User: The target is a PPC domain-containing DNA-binding protein from Galactobacillus timonensis.

Target sequence: MIYRTMGDTVVVRLQPGEEILDSIKAIAAKEHITAGYINGLGASDDFDVCVYDLKEKKYFPVHVGVQSEITSLFGIVSTKDGSPFLHVHMQAMTRDGTAAGGHLQRCVINATAEIVIHVLPGEIGRMVDPATGLTVVDL

Starting binder: VLRTLTEDQLARVLQRLADEGRLDDIRVIAESLAAKSNASSAEYMEAFDAASRAPEDVEKAAEVFYKLFERLSPDEQQVIINILNDAIQ

Modelled complex:
């Protein structure tokens, strides 16, 4: 991946074979980003998303293995147990106009991705909300 | 009813789910572990591959899942234990 800092932002370009979450975690660790938000776009033919069921408190996975345009990539950069923690949702469109998306678990870029990290001052931690079982921001 | 979890207990739960043909439930456990443990792409793939092969090698699946489980806080571990208890009821 290639990135540069521009004031309070980091502009990122991912290359074929690079995974979105691993890449942004690595940048956050190296640049000491402990609070921020991201948005971006790109293309992938290999991604995994999930949807949380509130009744069962479980994540249900969906895999997509066909060429897709990433039309929405949005998330929060925070920390958990001293390490970068990303909470990212993604939506992508296939050639026939089918949409797939959810809570991002894994997305391998096969063309390019262009991502902006907006750095916030301070640190945002994570905690478990016992009512939902979710790992939420600790404010 | 599980209150804590050992790797052997996890293997027994996974074996029961595999014997009952409940591979989707095994994949849900893998997904939940990966999400809560902040798993890397490689760790996620390993967990999902192990879940898919659990009918053939439950001990490997238990080993892979337990490594992710051990990284969790006590509160996060309790969420996973609750998922396992629900699955065997």

Reply: Every structure and binding outcome here is a computed prediction, not a measurement.

User: The binder's Phe48, in helix 3, rests against target Pro61. How does Phe48 to Leu look for binding?

Reply: Unremarkable, with predicted binding about the same, so Phe48 stays. Leu makes no lasting contact and two hydrogen bonds elsewhere disappear, but binder Arg27 reaches Pro61, perhaps compensating.

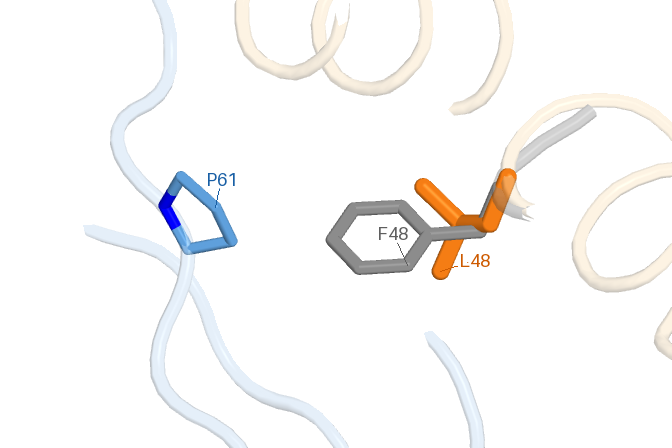
Phe48 to Leu near target Pro61, with the old side chain gray, the new one orange and target residues blue. Here and below, any dashes link polar atoms that lie close in one sampled model; some don't hold up in repeat predictions, and the text doesn't count them.

User: Val64, in helix 4, has no stable target contact. Does Val64 to Pro improve the fit?

Reply: No, predicted binding worsens sharply, and the mutant has no reliable docked position. Proline probably disrupts the helix and the fold supporting the interface.

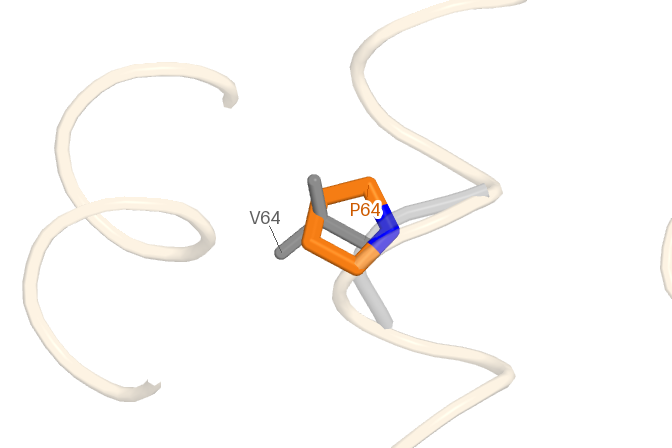
Val64 to Pro, overlaid on the earlier design's pose, with no target residue near enough to show.

User: Ala35, in helix 2, touches target Tyr59. Is Ala35 to Val a downgrade from the running best?

Reply: No, a predicted upgrade, and it becomes the running best. Val still meets Tyr59, and its larger nonpolar surface likely covers the ring better, although binder Glu31 loses its hydrogen bond to target Gln105.

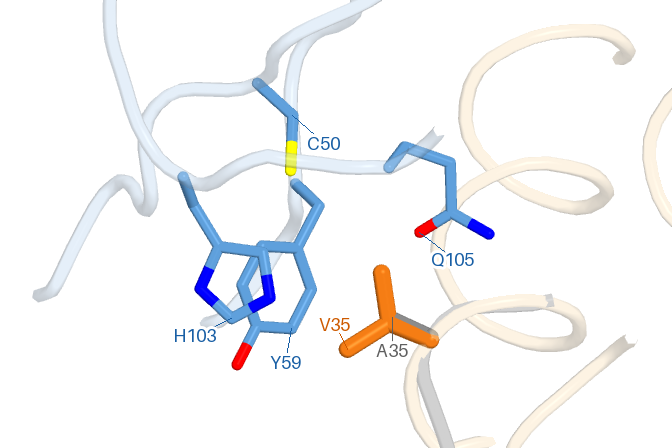
Ala35 to Val among target Cys50, Tyr59, His103 and Gln105.

User: At that same Tyr59 contact, is binding lower or higher after Val35 to Ser?

Reply: Much lower in the prediction, so Val35 stays. Ser still touches Tyr59, but binder Ser32 loses its hydrogen bond to that residue's backbone, while others form elsewhere. A small polar group seems a poor partner for this ring.

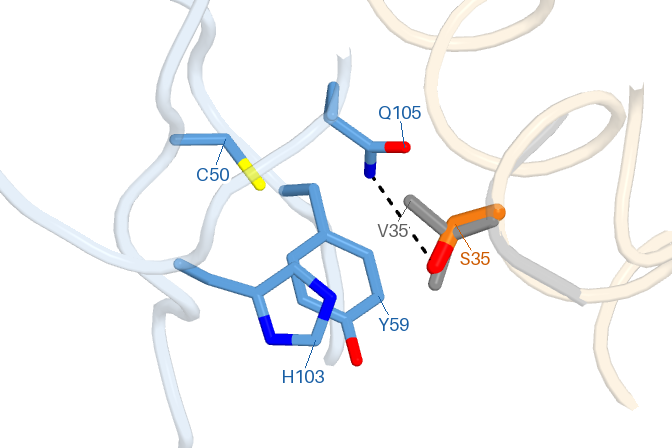
Val35 to Ser among target Cys50, Tyr59, His103 and Gln105.

User: Val79, in helix 5, only grazes target Gly133. Does Val79 to Ile make a weaker binder?

Reply: No, it is predicted to make a stronger one, now the running best. Ile settles against Gly133, its extra carbon probably closing a gap, though binder Asp75 loses contact with target Val128.

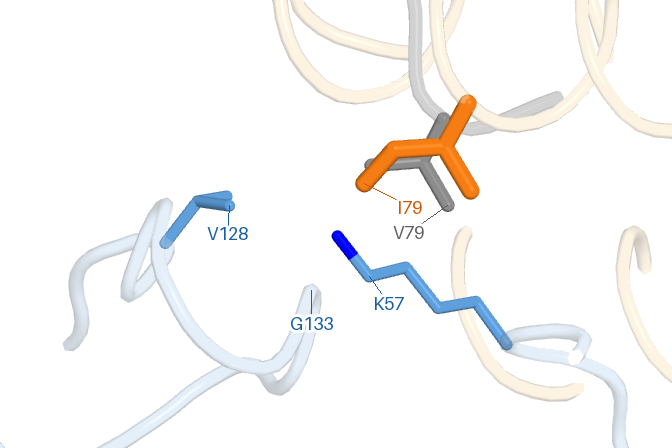
Val79 to Ile near target Lys57, Val128 and Gly133.

User: Ser32, in helix 2, hydrogen-bonds to the backbone of target Tyr59. Is the Ser32 to Val mutant tighter or looser than the running best?

Reply: Looser, as modelled, so it is set aside. Val leans on target Lys58, but its side chain cannot form the hydrogen bond, which likely explains the loss.

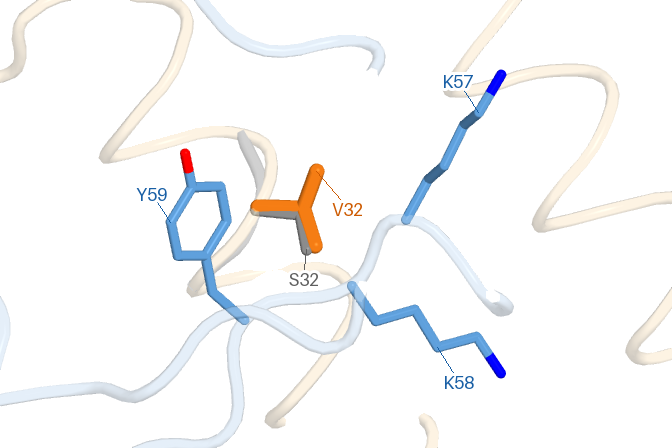
Ser32 to Val beside target Lys57, Lys58 and Tyr59.

User: Ala34, in helix 2, just brushes target Gln105. How does Ala34 to Lys look?

Reply: Poor; predicted binding deteriorates greatly, and Ala34 stays. Lys also just brushes Gln105, so the contacts do not explain the drop.

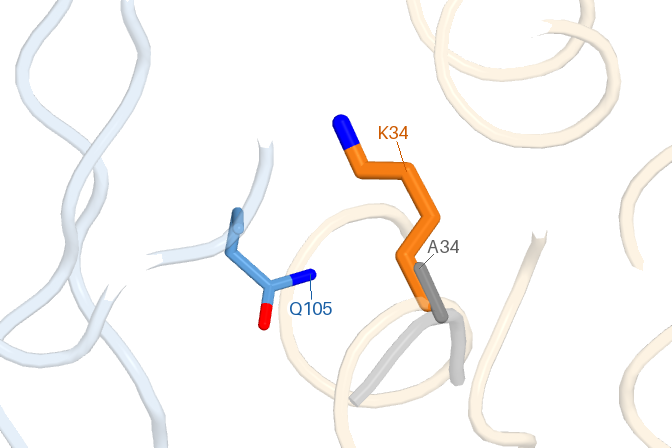
Ala34 to Lys beside target Gln105.

User: Val28, in helix 2, nestles against target Lys58 and Phe60. Does Val28 to Arg improve complementarity?

Reply: No, computed binding is far worse. Arg keeps both neighbors, but a positive charge beside Lys58 probably suits this patch less than a compact nonpolar group.

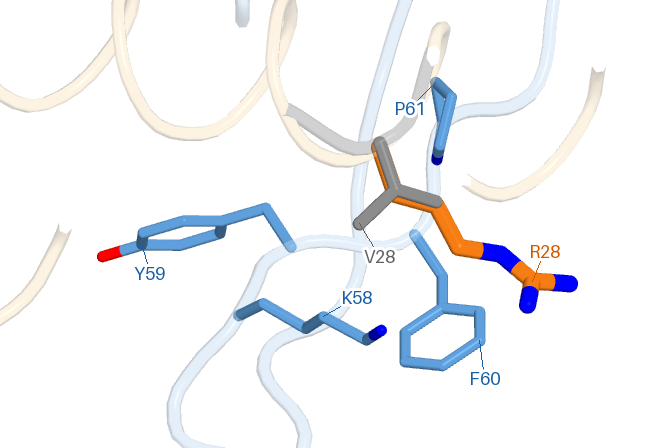
Val28 to Arg near target Lys58, Tyr59, Phe60 and Pro61.

User: Tyr44, in helix 3, lies against target Asp48, Gln105 and Arg106. Should Tyr44 to Leu count as a downgrade?

Reply: Yes, a large predicted one. The mutant cannot be placed on the target with confidence. Leu may lack the reach and broad ring needed to span those residues.

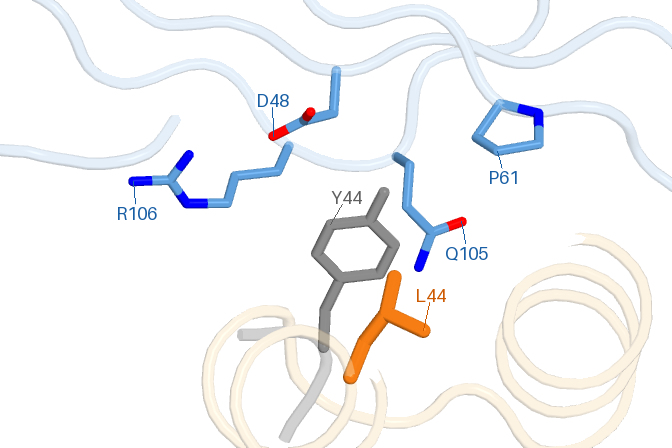
Tyr44 to Leu, overlaid on the earlier pose, with target Asp48, Pro61, Gln105 and Arg106.

User: Back at Ala34, on the fringe of target Gln105, is binding lower or higher after Ala34 to Tyr?

Reply: Far lower, by prediction. Tyr presses on Gln105 and hydrogen-bonds to its backbone, and other bonds appear, but binder Ser32 loses its bond to target Tyr59. The bulky ring may shift helix 2 at a cost the new contacts cannot repay.

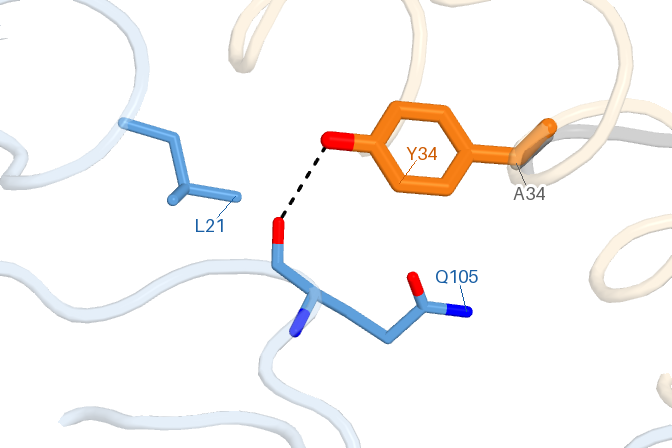
Ala34 to Tyr near target Leu21 and Gln105.

User: Ser40, in the loop before helix 3, makes marginal contact with target Asp22. Does Ser40 to Glu weaken the binder?

Reply: Yes, it is expected to be much weaker, and no dependable bound arrangement emerges. Glu may be repelled by Asp22 or unsettle the start of the helix.

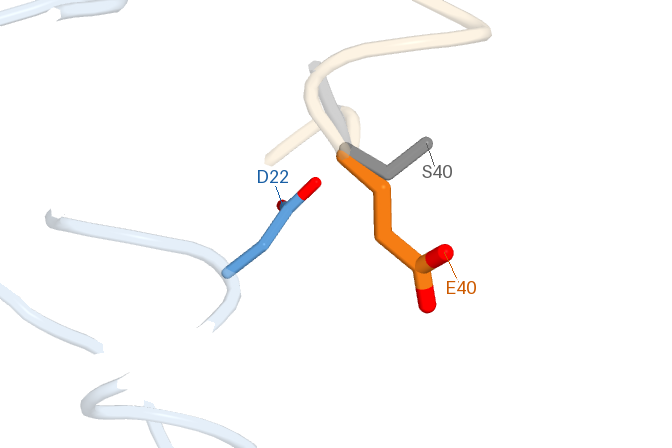
Ser40 to Glu, overlaid on the earlier pose, beside target Asp22.

User: Met45, in helix 3, rests on target Arg106. Is the Met45 to Tyr mutant tighter or looser?

Reply: Much looser in the model. Tyr hardly reaches Arg106, suggesting that flexible Met fits against it in a way the rigid ring cannot.

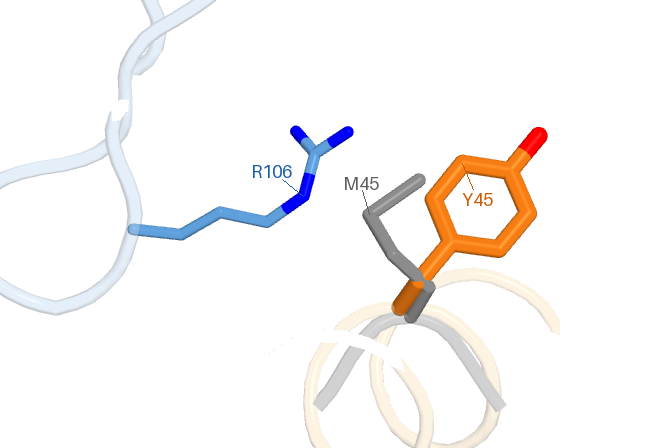
Met45 to Tyr beside target Arg106.

User: Glu31, in helix 2, touches target Cys50, Tyr59 and Pro61. How does Glu31 to Val look?

Reply: Unremarkable, with predicted binding essentially unchanged, so Glu31 stays. Val keeps the Cys50 and Pro61 contacts but not Tyr59. Packing may matter more here than charge.

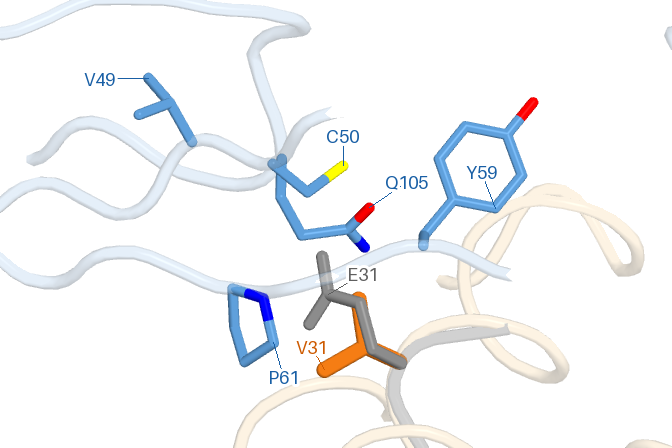
Glu31 to Val among target Val49, Cys50, Tyr59, Pro61 and Gln105.

User: Glu76, in helix 5, forms a salt bridge with target Lys80 and touches target Val128. Does Glu76 to Val improve complementarity?

Reply: No, predicted binding falls steeply, and the mutant's placement is uncertain. Val cannot pair with the charge on Lys80, a likely cause.

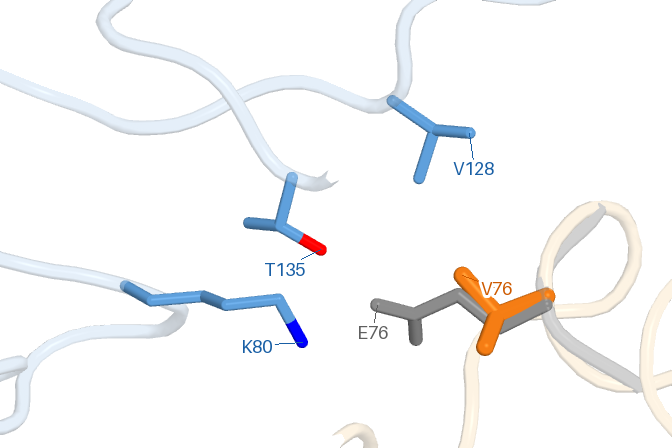
Glu76 to Val, overlaid on the earlier pose, with target Lys80, Val128 and Thr135.

User: Ser41, in helix 3, sits against target Glu19 and Arg106, hydrogen-bonding to Arg106 and, through its own backbone, to target Asp22. Is Ser41 to Gln a downgrade?

Reply: Yes, a severe one by prediction, with no trustworthy model of the complex. Gln is probably too long for this closely bonded spot.

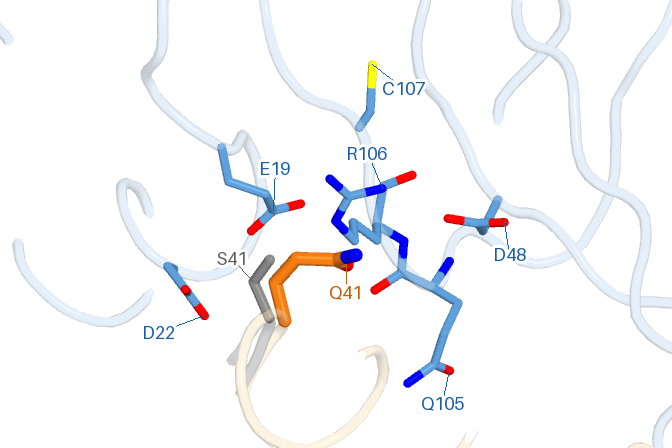
Ser41 to Gln, overlaid on the earlier pose, with target Glu19, Asp22, Gln105 and Arg106.

User: Ser32 still bonds to the backbone of target Tyr59. Is binding lower or higher after Ser32 to Asn?

Reply: Higher, as computed, making this the running best. Asn keeps the hydrogen bond and also lies against target Lys58 and Tyr59. It apparently adds packing without giving up the bond, as Val did.

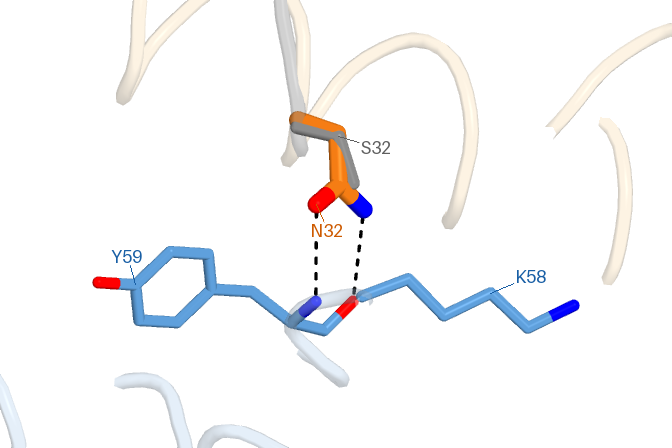
Ser32 to Asn beside target Lys58 and Tyr59.

User: Ala34 still only skims target Gln105. Does Ala34 to Leu make a weaker binder?

Reply: No, predicted binding is about the same, so Ala34 stays. Leu also skims Gln105. Binder Glu31 regains packing and a hydrogen bond there, and binder Lys36's backbone bonds to target Lys80, without evident benefit.

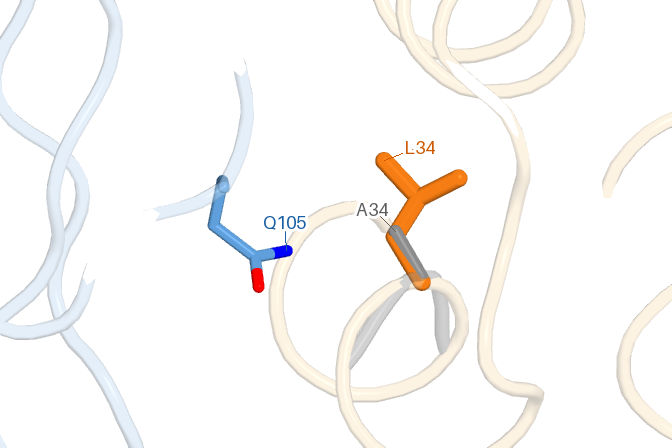
Ala34 to Leu beside target Gln105.

User: Which design is best overall?

Reply: The one carrying Ala35 to Val, Val79 to Ile and Ser32 to Asn. Its predicted binding is far better than the starting binder's, and its interface is modelled with confidence.

Final sequence: VLRTLTEDQLARVLQRLADEGRLDDIRVIAENLAVKSNASSAEYMEAFDAASRAPEDVEKAAEVFYKLFERLSPDEQQIIINILNDAIQ

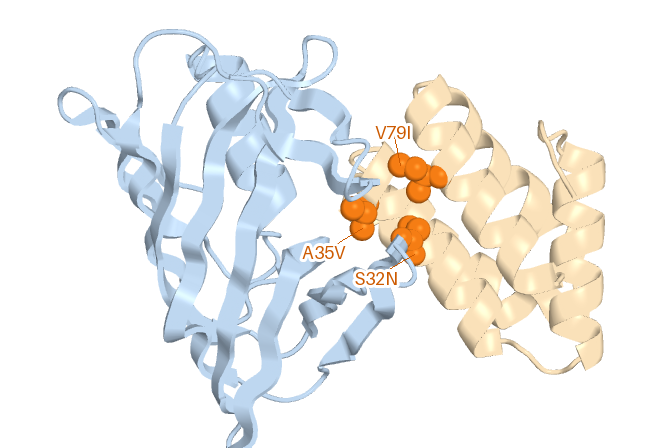
The final complex, with the target pale blue, the binder pale orange and the changed side chains Asn32, Val35 and Ile79 as orange spheres.

User: What does this target want from a binder?

Reply: Along the target strand from Lys58 to Pro61, the predictions favor compact nonpolar side chains at binder positions 28 and 35, and one at 32, such as Asn, that both packs and hydrogen-bonds to the backbone.

Around target Arg106, they favor a small polar Ser41, an aromatic Tyr44 and a flexible Met45. In helix 5, they favor acidic Glu76 facing target Lys80, and Ile79 reaching target Gly133. The binder's Asn38 also hydrogen-bonds to target Lys25 and the Pro84 backbone, though no mutant tests it.

Val31, Leu34 and Leu48 appear tolerated in the binder but bring no gain. The predictions argue against Arg28, Val32, Lys or Tyr at 34, Ser35, Glu40, Gln41, Leu44, Tyr45 and Val76, and against proline at 64, even though that helical position makes no lasting contact with the target.